Swapping residues in a nanobody against a MORN repeat protein

The target is a MORN repeat variant from Pontivivens: MRALILAGLVALPAAAQEGKDIPREEWMERVLGNSIHYSIDGNYIGREFWLPDGRSVRYQTPDGFCQDGRWTEFEGTYCFAWPGSIVCARHVEEADGTLSFPPVDSGGQPLDEAVQQGEIVEGGFTCEPGLTS

The starting nanobody, numbered sequentially rather than by an antibody scheme: QVQLVESGGGLVQAGGSLRLSCAASGSTSGIFSMGWYRQAPGKQRDFLAVINNEGETKYADSVKGRFTISRDNAKNTAYLQMNSLKVEDTAVYYCAALVFRSYYRYYWGQGTQVTVSS

The two are predicted to dock like this:
């Protein structure tokens, strides 16, 4: 009579590595007075200056046009009021230290849209064309 | 997907004029801006002019006062009127459209040759 020792397989959860939301106070310390340069898959899509007033943002499209907006935050959901639109995202630091910005609705529920990546760059910017020779 | 087709290029004498056209087709509802760039052999692609969906324009200093960008939104077409052309304006001219869906993305035309002879 041979006793079979059953080796238990520990099933790991399918959601193994998950980025962490950046706490609001840490985010403010890093971003106020500075700019975020956004990309998707390495393709630049615009930049956003977080004004020192702690209330305003300025977004410059890749072709150099600017829009002024205001932001609010509630429970990790950041919403941006632009002329004619409101968009919301989380601010996430991934395990490899990169910043990501998952899109959400105003209630914090994920949207099925591309997740942006970003880099914080010291200082603000002007709204002149970036493409003078 | 947005497709851009440039037209109106060719050979012109210095001091002359040309009008370039860029027609957009496909999923054009999200076009935020249309612009013109050029590239001479061995040089980087240079920005010339851009017009957004509200009619605001920006120009490179090198062409300000000689080039005028305009847009016909009903035809999804941008135009570049080039006056007082110089030999140094010789290049391939590219149309670009900046399109917003969930983020801003450029689409590019194949280019049209402009040659300015003295």
């Amino acid at each position: 009579m041979r006793a079979l020792i059953l080796a238990g397989l520990v099933a790991l959860p399918a959601a193994a590595q998950e980025g962490k939301d950046i706490p609001r106070e840490e985010w403010m310390e890093r971003v106020l007075g500075n700019s975020i340069h956004y990309s998707i898959d390495g393709n630049y899509i615009g930049r956003e200056f977080w004004l020192p007033d702690g209330r305003s943002v300025r977004y410059q499209t890749p072709d150099g046009f600017c829009q002024d907006g205001r932001w609010t935050e509630f429970e990790g959901t950041y919403c941006f009021a632009w002329p004619g639109s409101i968009v919301c995202a989380r601010h996430v630091e991934e395990a490899d230290g990169t910043l990501s910005f998952p899109p959400v609705d105003s209630g914090g529920q994920p949207l099925d849209e591309a997740v942006q990546q970003g880099e914080i760059v010291e200082g603000g910017f002007t709204c002149e064309p970036g493409l003078t020779s | 997907q947005v497709q851009l087709v440039e037209s109106g290029g060719g050979l012109v004498q210095a001091g002359g004029s040309l009008r370039l056209s860029c027609a957009a087709s496909g999923s054009t509802s999200g076009i935020f801006s249309m612009g013109w760039y050029r590239q001479a052999p061995g040089k980087q692609r240079d920005f010339l002019a851009v017009i957004n969906n509200e009619g605001e324009t920006k120009y490179a200093d090198s062409v300000k006062g000689r080039f005028t960008i305009s847009r016909d939104n009903a035809k999804n077409t941008a135009y570049l009127q080039m006056n007082s052309l110089k030999v140094e304006d010789t290049a391939v001219y590219y149309c670009a459209a900046l399109v917003f869906r969930s983020y801003y993305r450029y689409y590019w035309g194949q280019g049209t040759q402009v040659t300015v002879s003295s």

Every structure and binding outcome here comes from computation, not experiment.

Q: In the binder's CDR3, L98 rests against target T61 and P62, and Y104 against target Y59 and T61. Is L98->G/Y104->T likely to hurt the interaction?

A: Yes, it likely hurts badly. No reliable complex is predicted, perhaps because shrinking both side chains strips away the cover over target T61. The starting design remains the current lead.

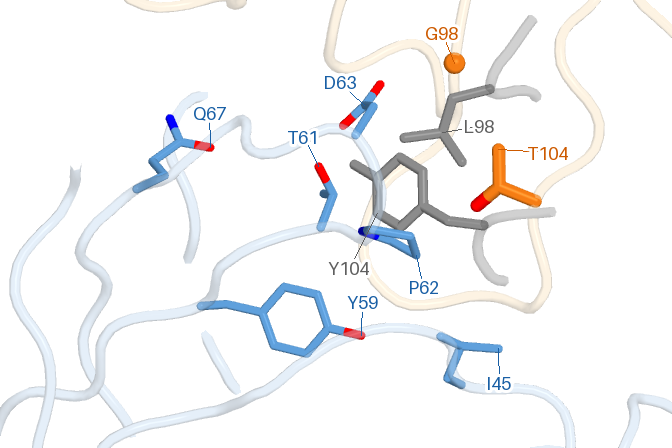
L98->G/Y104->T by target Y59, T61 and P62, with old side chains gray, new ones orange and target residues blue. Here and below, any dashes link polar atoms that lie close in one sampled model; only those that persist from model to model count as bonds in the text.

Q: T57 in CDR2 grazes target F65, and S102 in CDR3 meets target E113. Would T57->M/S102->T improve on the current lead?

A: Yes, a predicted improvement, and both swaps carry forward. The binder shifts, and M57 lies along target L131, T132 and S133, with a backbone-to-backbone hydrogen bond to L131. Binder E56 and K58 gain hydrogen bonds to the backbones of target G130 and E128. T102 makes only glancing contacts, so the newly engaged target tail is the likelier explanation.

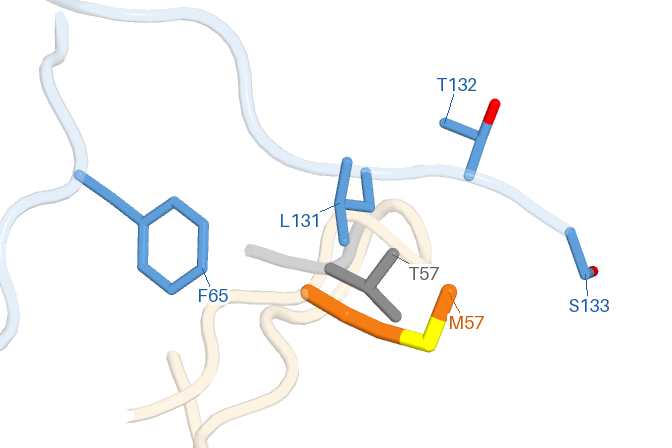
T57->M by target F65, L131, T132 and S133.

Q: F32 in CDR1 sits against target T61 and F65, while R101 in CDR3 brushes target V87. Is the F32->L/R101->Q variant predicted to bind more strongly?

A: No, it appears to bind far more weakly, with no dependable placement. Losing an aromatic ring beside target F65 could matter, as could losing the positive charge.

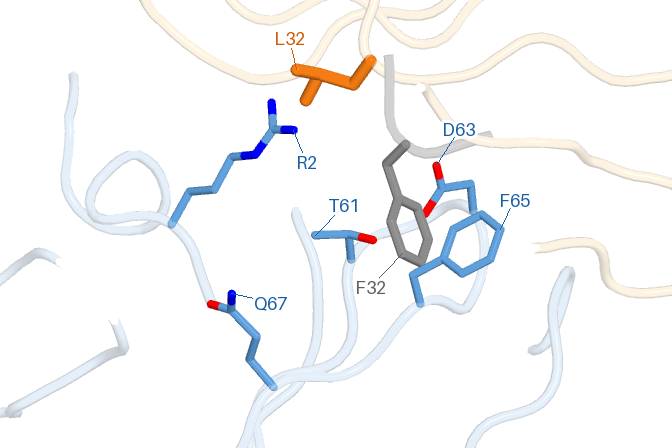
F32->L by target T61, D63 and F65.

Q: In CDR3, Y103 contacts target I40, I45 and A114, while Y104 contacts target Y59 and T61 and hydrogen-bonds to Q67. Is Y103->F/Y104->F harmful or helpful?

A: Very harmful, the prediction says. F103 trades target I45 for Q116, and F104 keeps its packing but cannot bond to Q67. Binder F100 gains target W82, while Y106 loses its bond to the target D63 backbone. One or both missing hydroxyls may help position the loop.

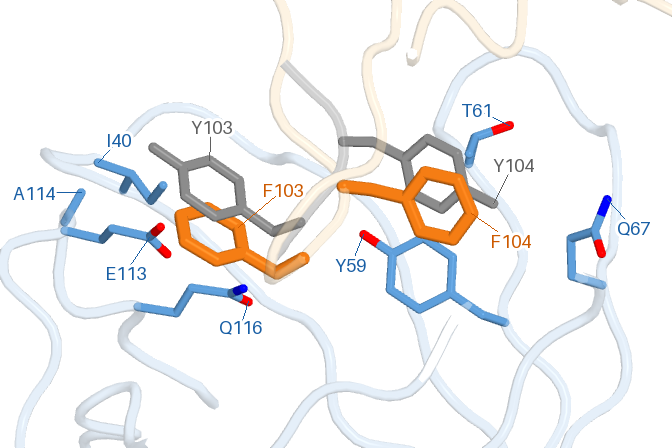
Y103->F/Y104->F by target I40, Y59, T61 and Q67.

Q: F32 and CDR2's N52 both touch target F65. Would you expect F32->M/N52->H to loosen the binder's hold?

A: Yes, the modelled hold loosens sharply, leaving no credible pose. Flexible methionine may replace a flat ring poorly, or histidine may crowd target F65.

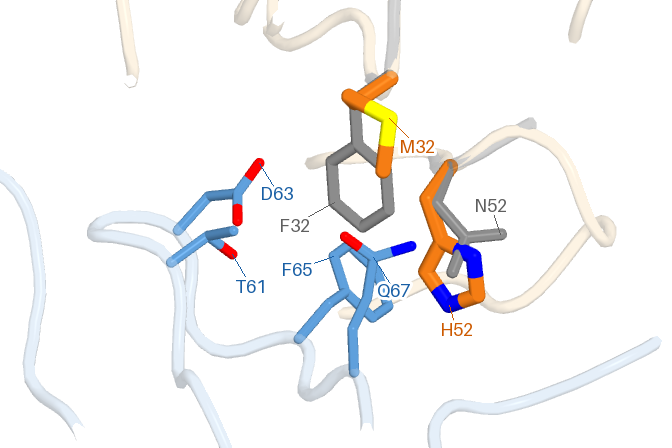
F32->M/N52->H overlaid on the earlier pose, by target T61 and F65.

Q: L98 now contacts target T61, P62 and D63, and F100 in CDR3 skims target S85 and V87. Is L98->I/F100->Y likely to hurt?

A: Yes, it likely hurts a great deal, and the binder's position becomes uncertain. The contacts do not explain such a cost for modest swaps, though isoleucine's branching near the backbone may fit poorly.

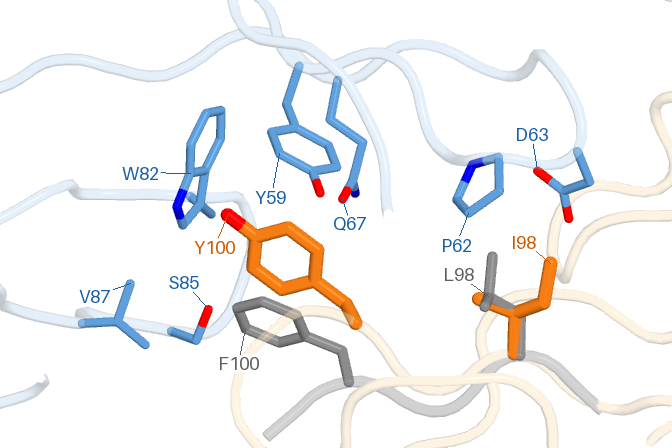
L98->I/F100->Y overlaid on the earlier pose, by target P62, D63, S85 and V87.

Q: In CDR3, R105 has no lasting target contact, while Y106 leans on target P62 and hydrogen-bonds to the D63 backbone. Would R105->T/Y106->F be a step up?

A: Yes, a computed improvement, and this becomes the current lead. T105 also stays off the target, and F106 lies against P62 and D63 without the hydrogen bond. That bond seems dispensable, but the contacts leave the gain unexplained.

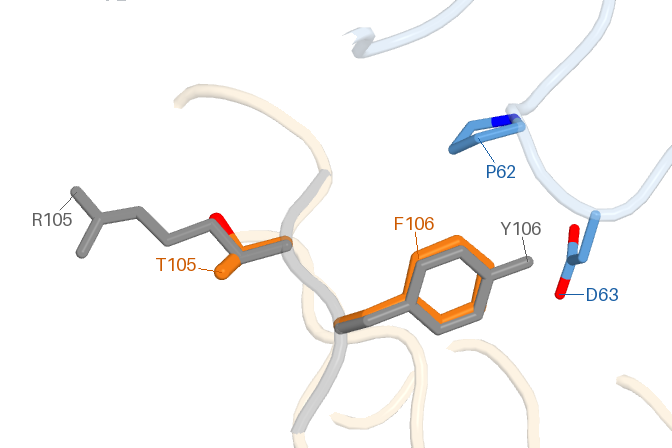
R105->T/Y106->F by target P62 and D63, with the old binder overlaid on the new pose.

Q: The binder's own Y59, in CDR2, touches target L131, and Y104 covers target Y59, T61 and P62. Is Y59->R/Y104->W predicted to bind more strongly?

A: No, it appears to bind more weakly. W104 adds contact with target I45 and a hydrogen bond to target Y59, but R59 hardly reaches L131. A charged side chain may suit that leucine less well than a ring, or tryptophan's bulk may carry a cost.

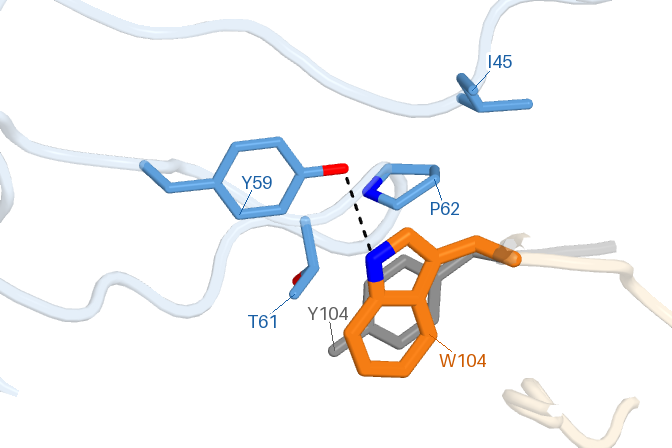
Y104->W by target I45, Y59, T61 and P62.

Q: Y103 lies on target I40, I45 and A114, and F106 on target P62 and D63. Is Y103->F/F106->L helpful or harmful?

A: Strongly harmful, by prediction. F103 leaves both isoleucines and only brushes target A114 and Q116, while L106 keeps no regular contact. Two nonpolar patches lose their partners, which plausibly explains the drop.

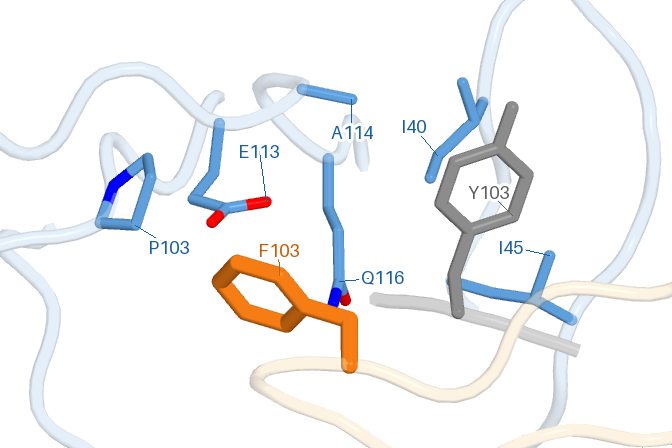
Y103->F by target I40, I45, A114 and Q116.

Q: S33 in CDR1 hydrogen-bonds to target D63, and Y104 covers target Y59, T61 and P62. Would you expect S33->R/Y104->F to loosen the hold?

A: Yes, it is expected to loosen greatly, and no trustworthy pose emerges. Arginine complements aspartate's charge but may be too long for serine's place. The missing hydroxyl at 104 is also a suspect.

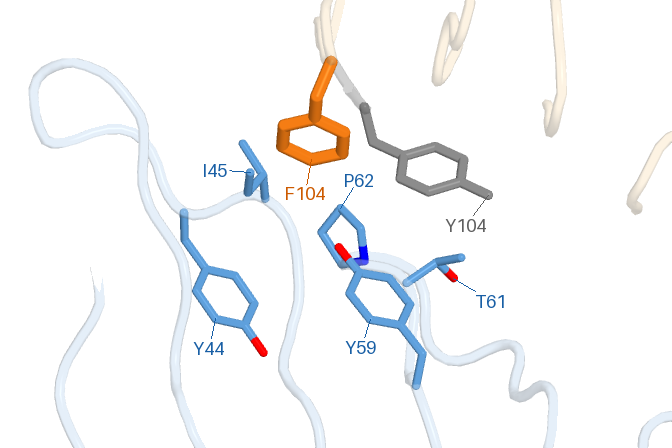
Y104->F overlaid on the earlier pose, by target Y59, T61 and P62.

Q: N52 touches target F65, and Y103 touches target I40, I45 and A114. Could you say whether N52->I/Y103->W is likely to hurt?

A: Yes, it likely does serious harm, with no convincing complex. Both partner surfaces are nonpolar, so shape may matter more here than added hydrophobicity.

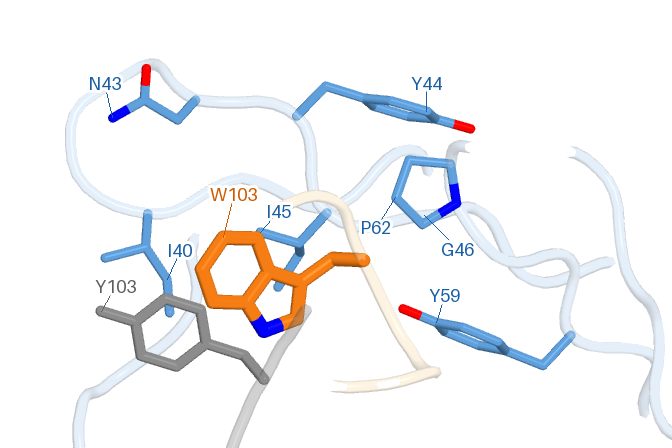
Y103->W overlaid on the earlier pose, by target I40, I45 and Y59.

Q: K58 in CDR2 lies along target G64 and F65 and bonds to the E128 backbone, while T102 meets target E113. Would K58->V/T102->H improve on the current lead?

A: No, a large predicted setback, without a settled pose. Valine has neither lysine's reach nor its hydrogen-bonding tip, which may release the target's tail, though histidine could share the blame.

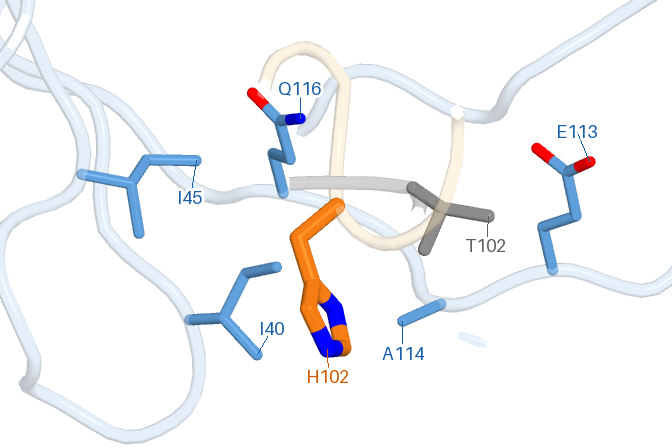
T102->H by target E113, A114 and Q116.

Q: M57 runs along target L131 and T132, bonded to the L131 backbone, and T102 meets target E113. Is M57->S/T102->S predicted to bind more strongly?

A: No, it appears much weaker. The binder shifts, S57 loses steady contact, and S102 only grazes target E113 and Q116. The bonds from binder E56 and K58 to the tail vanish too. Serine has the same backbone as methionine, so the long side chain probably helps hold this arrangement together.

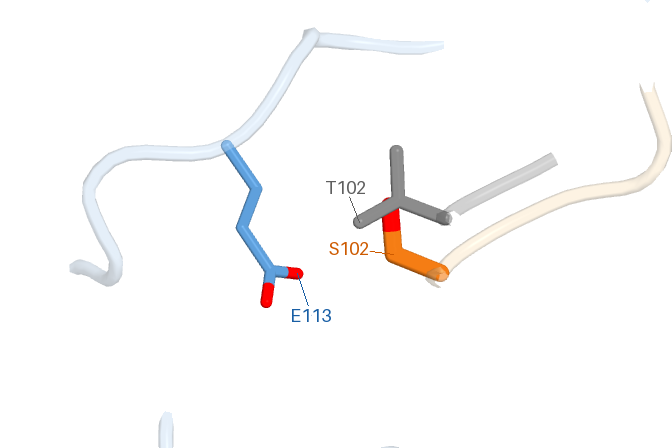
T102->S by target E113.

Q: M57 contacts target L131 and T132, and L98 contacts target T61, P62 and D63. Is M57->D/L98->D harmful or helpful?

A: Severely harmful, apparently, as no reliable pose is computed. Both swaps put a negative charge where nonpolar packing was, and D98 would sit near the like-charged target D63.

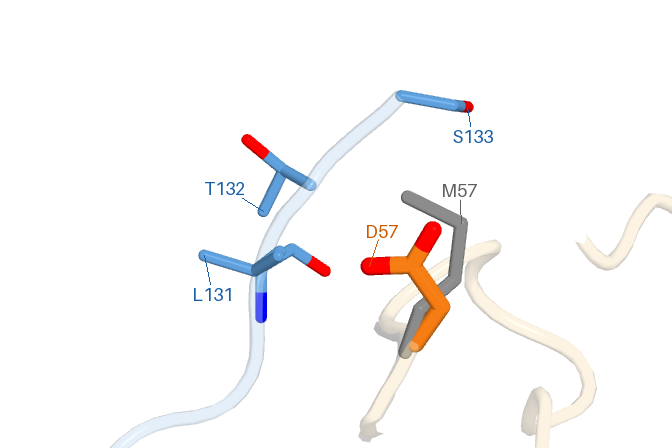
M57->D overlaid on the earlier pose, by target L131, T132 and S133.

Q: G55 in CDR2 skims target L131 and T132, and Y104 covers target Y59, T61 and P62. Should G55->Q/Y104->W loosen the hold?

A: Yes, the predicted hold loosens considerably. Q55 finds no lasting partner, and W104 loses target P62. Binder F100 gains target S85, but E56 loses its bond to target G130, binder Y59 leaves target L131, and Y103 leaves target I45. Glycine may allow a CDR2 turn that glutamine strains, though tryptophan could also be responsible.

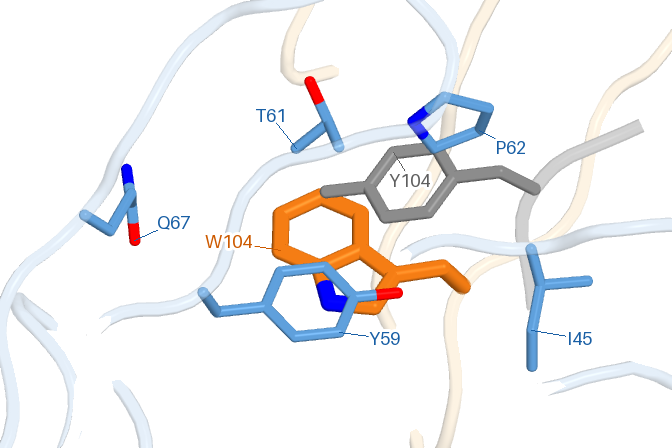
Y104->W by target Y59, T61 and P62.

Q: T102 meets target E113, and F106 rests on target P62 and D63. Is T102->Y/F106->Y likely to hurt the interaction?

A: No, it is predicted to help, and both swaps enter the current lead. Y102 reaches target L111 as well as E113, while Y106 keeps P62. Binder F32 gains target Q67, F100 gains target V87, and Y103 exchanges target I45 for Q116. The longer reach at 102 is a plausible cause, although neither swap is tested alone.

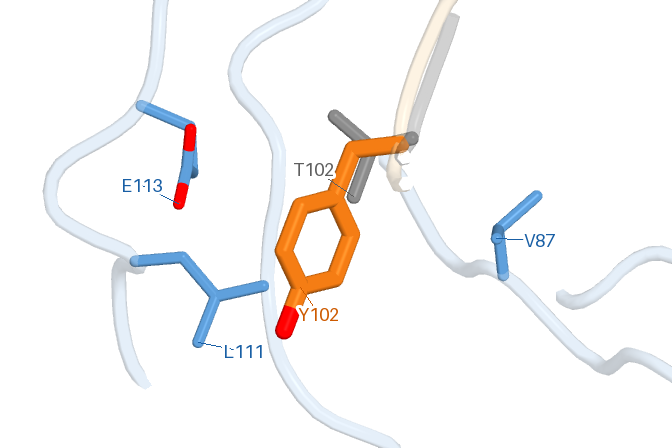
T102->Y by target V87, L111 and E113, with the old binder overlaid on the new pose.

Q: F32 now touches target T61, F65 and Q67, and S33 bonds to target D63. Would F32->S/S33->N make a better lead?

A: No, a major setback in the prediction, with no believable placement. Serine cannot fill a ring's space, and asparagine may misalign the neighboring hydrogen bond.

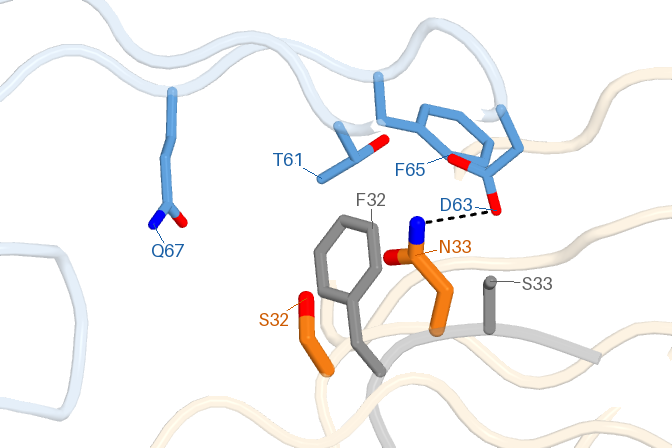
F32->S/S33->N by target T61, D63, F65 and Q67.

Q: N52 touches target F65, while E56 in CDR2 contacts target F65 and G130 and bonds to the G130 backbone. Is N52->F/E56->P predicted to bind more strongly?

A: No, it appears far weaker, and its pose is unresolved. Phenylalanine may overfill the space, while proline restricts the backbone and cannot donate a hydrogen bond.

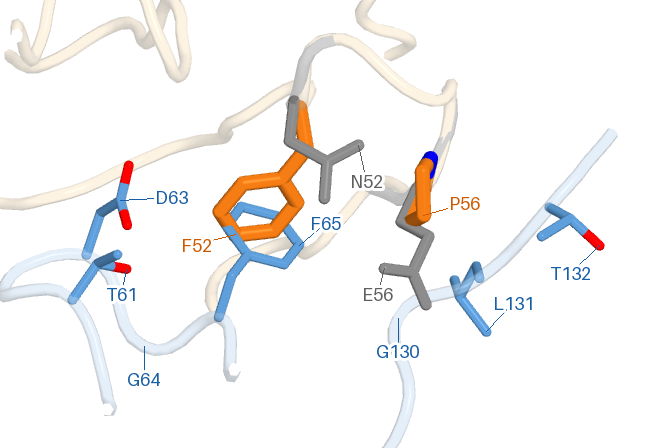
N52->F/E56->P overlaid on the earlier pose, by target F65, G130 and L131.

The best design carries T57->M/S102->Y/R105->T and is predicted to bind far better than the start, with a confidently modelled interface: QVQLVESGGGLVQAGGSLRLSCAASGSTSGIFSMGWYRQAPGKQRDFLAVINNEGEMKYADSVKGRFTISRDNAKNTAYLQMNSLKVEDTAVYYCAALVFRYYYTYYWGQGTQVTVSS

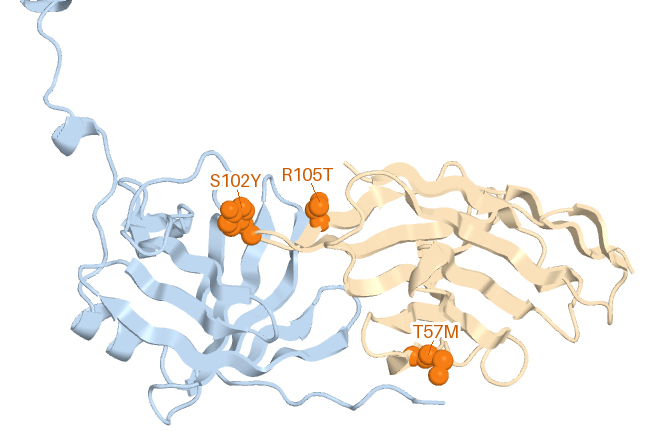
The final complex, with the target pale blue, the binder pale orange and side chains changed from the start as orange spheres.

The predictions favor a binder that covers target T61 through F65 while holding the tail from E128 to S133. For the first patch, that means aromatic F32, small hydrogen-bonding S33, compact V50 and N52, leucine at 98 and tyrosine or phenylalanine at 106. For the tail, it means long, nonpolar M57, flanked by hydrogen-bonding E56 and K58, with the binder's Y59 against target L131.

They also favor tyrosines at 102, 103 and 104, facing target L111, I40 and Y59 respectively. Binder F100 meets target V87, R101 forms a salt bridge with target E113, and 105 needs no contact. The swaps to avoid, by prediction, are those that shrink or charge the nonpolar contacts, enlarge 33, 52 or 55, or replace Y103 or Y104, even with another aromatic. Because every variant pairs two swaps, these single-position preferences remain inferences.